An arginine on a helix, with leucine, threonine and alanine side chains just beyond it, marked the site where an antibody Fv met its target, a plasmid pRiA4b ORF-3 family protein from Bradyrhizobium. Every structure and binding effect described here was predicted by computation, not measured.

Target sequence: MSLNTTAVRVKVILKEVKPEVMRRLVVPVTLRLDRLHLTLQAAFGWTNSHLFEFLAGEGRWGIPDSDGDFGPQPIDARKARLSDVVRETGAKTIHYLYDFGDSWDHVIKLEKWFENTTD

Starting design: VH: EVQLVESGGGLVQPGRSLRLSCTASGFTIEDKWMSWVRQAPGKGLEWVAEIRLKDKKIHTEYAESVKGRFTISRDDSKSIVYLQMNSLRTEDTALYYCTRAEVFGIEIDGVPFYYMDVWGKGTTVTVSS VL: DIQMTQSPSSVSASVGDRVTITCRASQSIIGSLNWYQQKPGKAPKLLIYALIFLQSGVPSRFSGSGSGTDFTLTISSLQPEDFASYFCQQHSGGTWTFGGGTKVEME

This is the structural model for those sequences.
């Protein structure tokens, strides 16, 4: 990712569903992870009614429980950007988990980076 | 403070013409999609026309109900969008809003997301004999 | 070209009620779906853009969802300031289309 990078195209695949459900997104590299979650909800037509996490390398991002009642807390997705995840982990794939009861896992593959484009 | 102010509305007989103006402040209209949306008394919202810059050229679109009669234009140096309304009909009676459309910086399957984030207060056009 | 059918056309509700408004597109929408609030005598105000995103300053009691042809605006606990008309809007193929509107009024 160069210093001039403003956006990235990602391929998002919902695991373990046949036929394969896939979406391609173009998002700002500065998009907060909580807003990437909402983008994925919109892309797959979901209702934002369950917990979520992003996983990359050793990192885990989600919404921390304010009381800490359920073990180690994720990094706050509301304070992290997609660019932060890539810089911190070097990951070329990110997992998006939604609805921990049903364990919907998505593989997010980073495909193409875009530079300082206006419209 | 981003603002849109419409003017030029009034009472006019069928078959006549009016020109509406929309003055923008607090932003540059050159890179924005600008539209007119109208609302007949007691009715819903109806998009009328839009103007935008696409590939460094002016691009316009019109609702089928006004195509051939209305012309949208702009003067970037004055930050004004115009709606020239010719051959007015009674069904054109409405409150006319100027709007700015913005693009959400996200695409899903190659489709960008647009929305109208700024609205003026409108100017009333009454077409009556 | 795409028709947006909004229902109900009106609803009578009390403060605290959950209110659900639906829009149905005549064909599947991949493009923008937005929601606007309009109070009597005022210009419309953007409420939700891109299906699910709240505009700045919009309370979290508002939410949007849906895909394909069916879209929903929900107010989880109606407040006095929420009595208004609500419009869905789509953009695709270079044109904008509004739903017919839903008036939310005090019972």
């Amino acid at each position: 990712m160069s210093l001039n990078t403003t956006a990235v195209r990602v391929k998002v695949i919902l695991k373990e569903v046949k036929p394969e459900v896939m979406r391609r997104l173009v998002v700002p590299v500065t998009l907060r992870l909580d807003r990437l979650h909402l983008t994925l909800q919109a892309a797959f037509g979901w209702t934002n009614s369950h917990l979520f996490e992003f996983l990359a390398g050793e990192g885990r991002w989600g919404i921390p429980d304010s009381d800490g009642d359920f073990g180690p807390q994720p990094i706050d997705a509301r304070k992290a950007r997609l660019s932060d995840v890539v810089r911190e982990t070097g990951a070329k794939t990110i997992h998006y988990l939604y609805d921990f009861g049903d364990s919907w896992d998505h593989v997010i593959k980073l495909e193409k980076w875009f530079e300082n484009t206006t419209d | 403070e981003v603002q849109l102010v419409e003017s030029g509305g009034g009472l006019v007989q069928p078959g006549r013409s009016l020109r509406l103006s929309c003055t923008a402040s607090g932003f540059t209209i050159e890179d924005k999609w600008m539209s007119w949306v109208r609302q007949a008394p007691g009715k819903g919202l109806e998009w009328v026309a839009e103007i935008r810059l696409k590939d460094k050229k002016i691009h316009t679109e019109y609702a089928e109900s006004v195509k051939g009669r209305f012309t949208i234009s702009r003067d970037d140096s004055k930050s004004i969008v115009y709606l020239q309304m010719n051959s007015l009909r009674t069904e054109d009676t409405a409150l006319y809003y100027c709007t700015r459309a913005e693009v959400f910086g996200i695409e899903i399957d190659g489709v960008p997301f647009y929305y109208m984030d700024v609205w003026g207060k409108g100017t009333t056009v009454t077409v009556s004999s | 070209d795409i028709q947006m059918t909004q229902s109900p056309s009106s609803v009578s509700a009390s403060v605290g009620d959950r209110v659900t408004i639906t829009c149905r597109a005549s064909q599947s929408i991949i493009g923008s779906l937005n929601w606007y609030q309009q109070k009597p005598g005022k210009a419309p105000k953007l409420l939700i853009y891109a299906l699910i995103f709240l505009q700045s300053g919009v309370p979290s009691r508002f939410s949007g969802s849906g895909s394909g042809t069916d879209f929903t605006l929900t107010i989880s606990s109606l407040q006095p300031e929420d009595f208004a008309s609500y419009f869905c809007q789509q953009h695709s193929g270079g044109t904008w289309t509004f739903g017919g509107g839903t008036k939310v009024e005090m019972e």

Numbering is sequential along each chain. Antibody residues carry HC or LC for heavy or light chain, and unprefixed residues, such as that arginine, R35, are the target's. Initially, CDR-H3 lay along the strand from R23 to V27 and reached the helix, where CDR-L2 also sat.

The first step combined HC E107I, HC P112S, HC Y114L and LC I52K. HC E107 had rested against V26, sharing a backbone hydrogen bond, and LC I52 had touched L38; the other two had no steady contacts. The calculation strongly disfavored the variant and gave no reliable pose. A lysine beside hydrophobic L38 or a loop loosened by losing proline might have been responsible, but neither was tested alone.

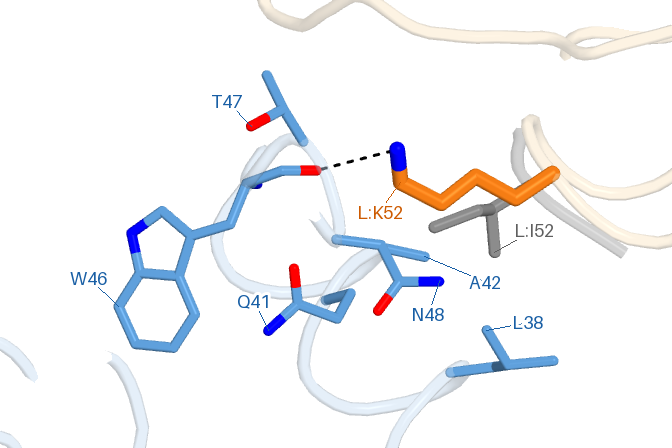
LC I52K near L38, Q41 and A42, with the old side chain gray, the new one orange and target residues blue. Each close-up shows one of several predicted models, with close polar atoms joined by dashes; the text follows the consensus of the predictions, so the two can differ.

The next step paired HC D109R with LC F53S. HC D109 had formed a salt bridge with R23 and hydrogen bonds to the R24 backbone, while LC F53 had covered R35, L38 and T39. This design was far less likely to bind, by the model, and could not be placed confidently. Plausibly, arginine repelled R23 while serine left the helix uncovered.

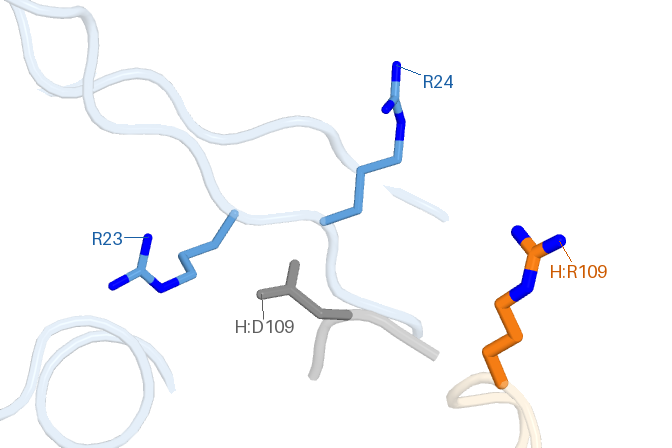
HC D109R beside R23 and R24, overlaid on the baseline pose.

HC I106R, HC D109I, LC L51Y and LC F53W came next. HC I106 had nestled among V27, L31 and T39, HC D109 had held R23 and R24, LC L51 had met A42, and LC F53 had lain on the helix. The set underperformed badly in silico, with no dependable structure. It put charge into a largely nonpolar patch, removed an acid and enlarged two side chains, any of which could have hurt.

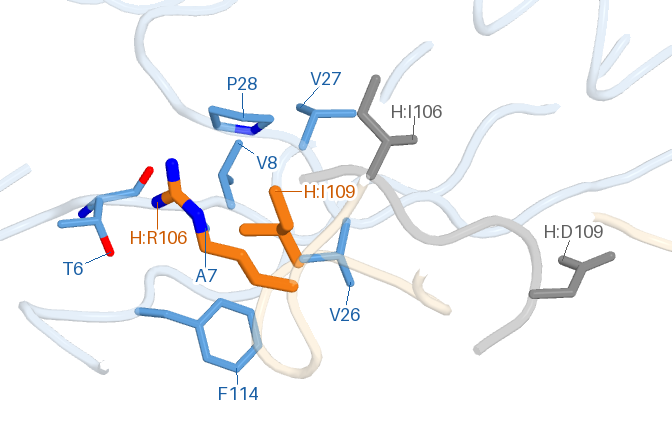
HC D109I and HC I106R on the baseline pose, with V26, V27 and P28 among the residues shown.

Another step made HC F104I, HC G105A, HC I106T and LC I52L. HC F104 had grazed R35, and HC G105 had skimmed V26 through P28; HC I106 had contacted V27, L31 and T39, and LC I52 had contacted L38. The result was expected to be a much weaker binder, and its pose was uncertain. Threonine's hydroxyl may have suited the nonpolar patch poorly, though the other changes could have contributed.

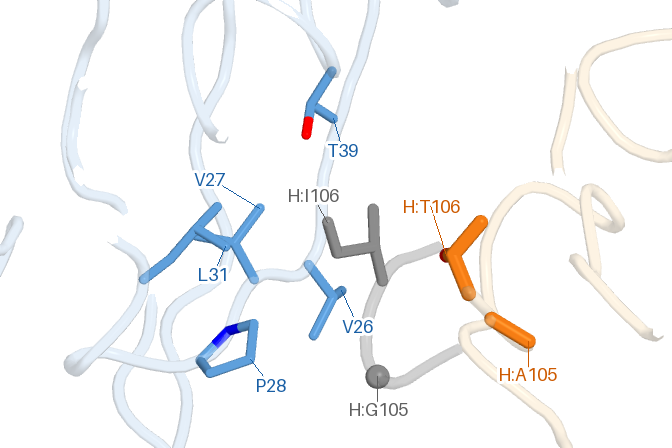
HC I106T and HC G105A on the baseline pose, near V27, P28, L31 and T39.

HC D109K was then tried with LC Y49M, replacing the partner of R23 and a framework tyrosine that had hydrogen-bonded to R35. The pair was heavily disfavored by the calculation. No trustworthy pose emerged, but both target arginines presumably lost a polar partner, and lysine would have brought like charge toward R23.

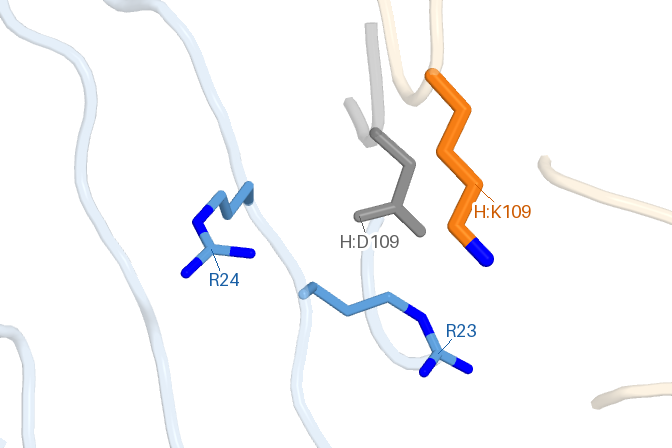
HC D109K with R23 and R24.

HC I106Y and HC I108T altered two isoleucines, the first against V27, L31 and T39, the second against L25, A42 and A43. By the model, binding became far less likely, and no firm placement was found. Tyrosine may have been too bulky, or threonine too small and polar, for the surface between strand and helix.

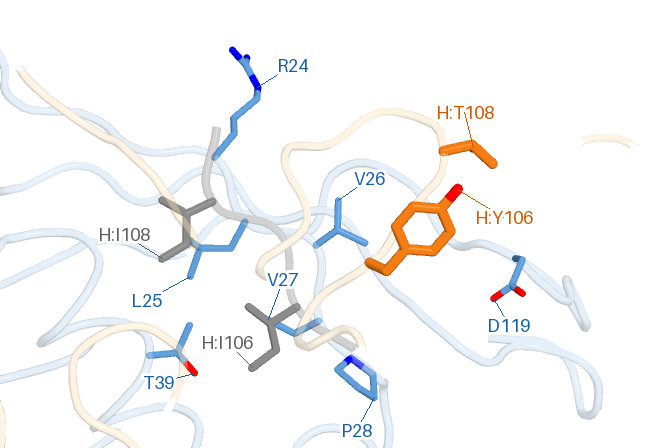
HC I106Y and HC I108T superimposed on the baseline pose, near L25, V27 and T39.

The following step joined HC G105H, at the glycine skimming V26 through P28, to LC F53D, at the ring covering R35, L38 and T39. It underperformed severely in silico and left the pose unresolved. Aspartate could in principle pair with R35, but probably could not replace the ring's broad nonpolar contact. The histidine's share was unknown.

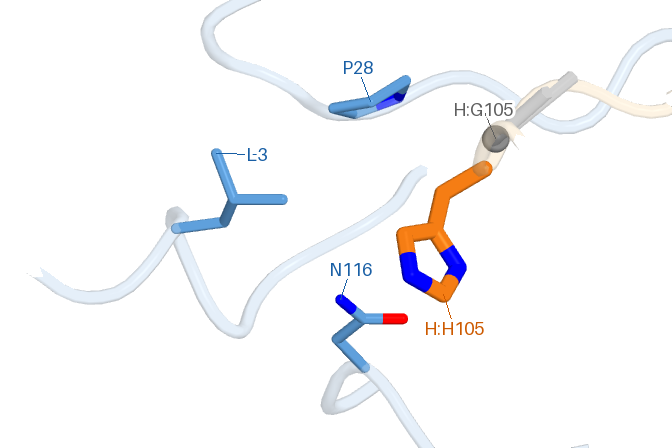
HC G105H with L3, P28 and N116.

Still on the starting design, HC G105P and LC L51V changed that same glycine and the leucine touching A42. The calculation favored this pair, which became the baseline. HC P105 leaned on P28, although LC V51 made no steady contact and the salt bridge from HC D109 to R23 disappeared. Proline restricts the backbone and may have steadied the loop while adding contact, but the two changes were not separated.

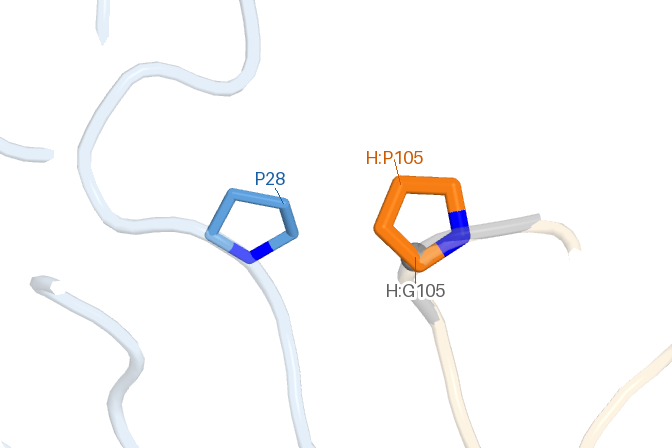
HC G105P beside P28.

LC G31A added a methyl group at a CDR-L1 position that had no steady target contact. The variant was expected to be a stronger binder and was carried forward. LC A31 just brushed A42. With so light a contact, the gain may have owed as much to reduced backbone flexibility as to filling space.

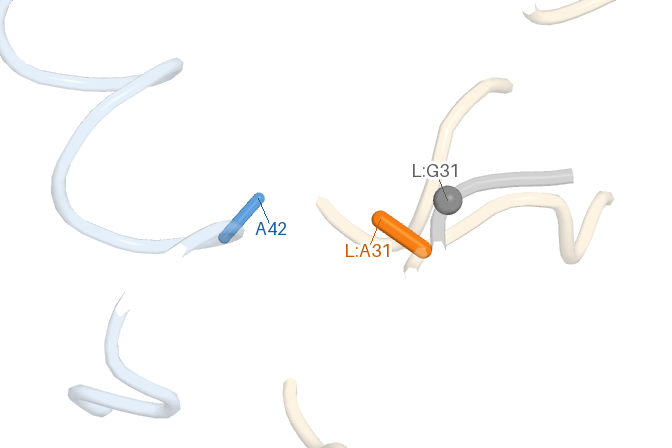
LC G31A beside A42.

HC I106V, HC E107I, LC I52L and LC S92T followed together. HC I106 had touched V27, L31 and T39, HC E107 had paired with V26, LC I52 had by now reached both L38 and Q41, and LC S92 had no lasting contact. The combination outperformed the baseline in silico and replaced it.

HC V106 exchanged L31 for L25, HC I107 kept the packing and backbone bond with V26, LC L52 added A42, and LC T92 stayed out of contact. Elsewhere, HC F104 settled against T39, LC A31 settled against A42, and HC D109 regained its salt bridge. Valine and isoleucine favor extended backbones, so the loop may have fitted the target strand better, though no single change could be credited. HC E107I and LC I52L had both appeared in disfavored sets, a reminder that a group's outcome need not apply to each member.

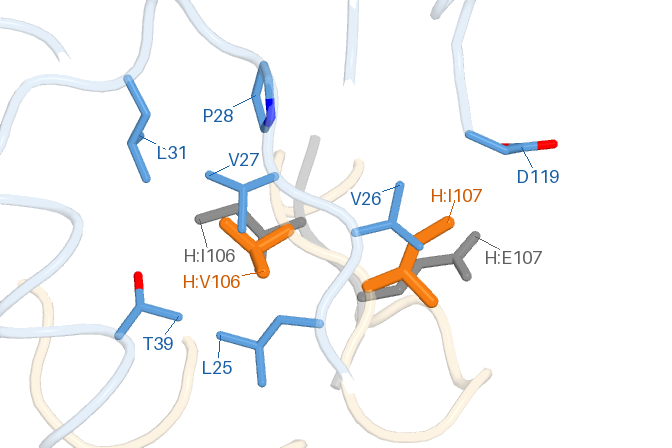
HC I106V and HC E107I with L25, V26, V27, L31 and T39.

LC L52I then reverted the leucine lying against L38, Q41 and A42. Predicted binding was essentially unchanged, and the baseline kept leucine. Isoleucine held L38 and Q41 but lost A42, while LC S65 picked up T47. Either aliphatic shape apparently served here.

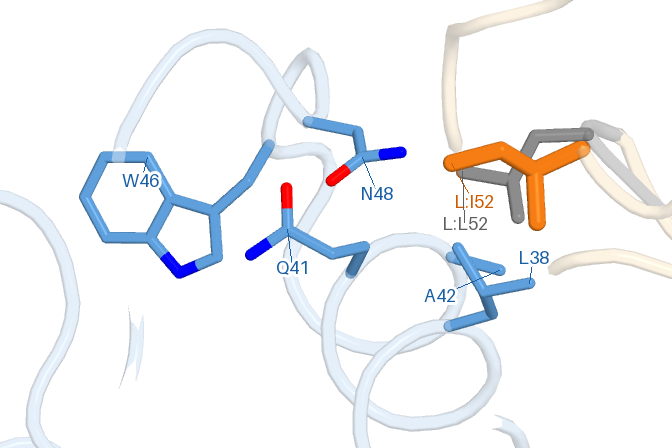
LC L52I with L38, Q41 and A42.

The next step combined HC F104Y, HC I107L, HC G110D and LC L52I. The three HC residues had respectively touched T39, paired with V26 and grazed R24, while LC L52 had spanned L38, Q41 and A42. The design was less likely to bind, by the model, and was set aside. HC Y104 hydrogen-bonded to T39, HC L107 retained the V26 contacts, HC D110 found no steady partner, and both LC I52 and LC A31 lost their hold on A42. Since LC L52I alone had been neutral, the cost probably involved the HC changes. A new hydrogen bond need not help, because it often merely replaces one to water.

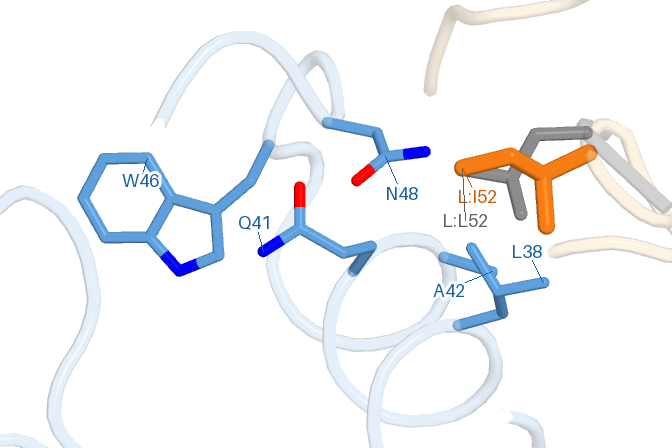
LC L52I amid L38, Q41, A42, W46 and N48.

LC A31R replaced the alanine resting on A42. This variant was expected to be a far weaker binder, so alanine stayed. Arginine contacted A42 and A43 and hydrogen-bonded to the A43 backbone, but its charge lay near R23, and LC L52 lost L38. Repulsion and crowding likely outweighed the added contacts.

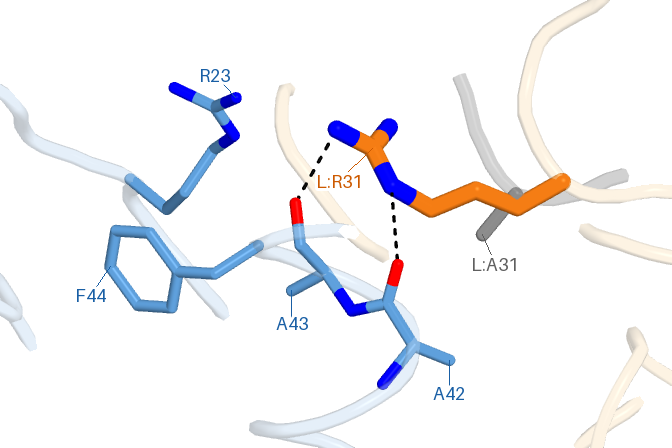
LC A31R with R23, A42, A43 and F44.

HC G110D and LC F53G changed the glycine grazing R24 and the ring over R35, L38 and T39. The calculation disfavored them by a wide margin, and the baseline stood. HC D110 again lacked a partner, LC G53 scarcely reached L38, and LC A31 slipped off A42, although HC I108 gained T39. Losing the ring was a likely cause, but the aspartate could also have strained its loop.

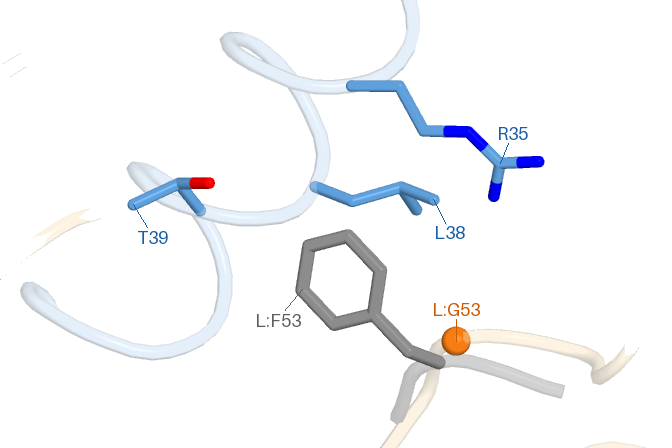
LC F53G with R35, L38 and T39.

The best design overall carried HC G105P, HC I106V, HC E107I, LC G31A, LC L51V, LC I52L and LC S92T. It was expected to be a much stronger binder than the start, and its interface was modelled with confidence.

Final design: VH: EVQLVESGGGLVQPGRSLRLSCTASGFTIEDKWMSWVRQAPGKGLEWVAEIRLKDKKIHTEYAESVKGRFTISRDDSKSIVYLQMNSLRTEDTALYYCTRAEVFPVIIDGVPFYYMDVWGKGTTVTVSS VL: DIQMTQSPSSVSASVGDRVTITCRASQSIIASLNWYQQKPGKAPKLLIYAVLFLQSGVPSRFSGSGSGTDFTLTISSLQPEDFASYFCQQHTGGTWTFGGGTKVEME

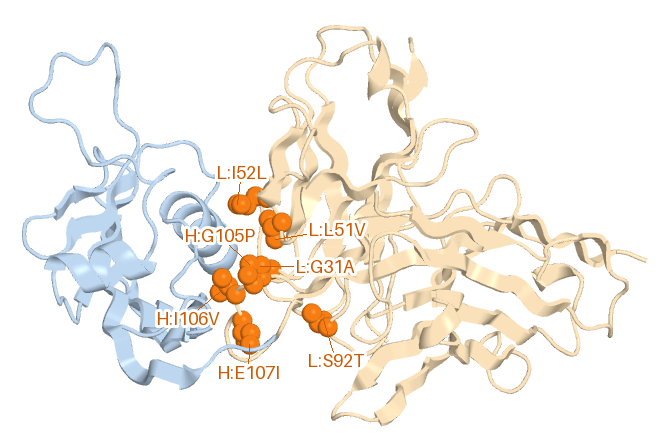
The final complex, with the target pale blue, the binder pale orange and side chains differing from the start as orange spheres.

For this target, the predictions favored a CDR-H3 that followed the strand, with backbone hydrogen bonds from HC I107 to V26 and from HC D109 to R24, and an acid at HC 109 facing R23. Branched nonpolar side chains at HC 106 and HC 108 bridged strand and helix, with HC F104 against T39. Along the helix, the favored design offered a small alanine at LC 31, a hydrogen-bonding tyrosine at LC 49, leucine or isoleucine at LC 52, and phenylalanine at LC 53.

The clearest thing to avoid was a large positive side chain at LC 31, near R23. On the less certain evidence of combined changes, the predictions also argued against replacing HC D109 or LC F53, putting polar or bulky residues at HC 106, and introducing threonine at HC 108 or aspartate at HC 110.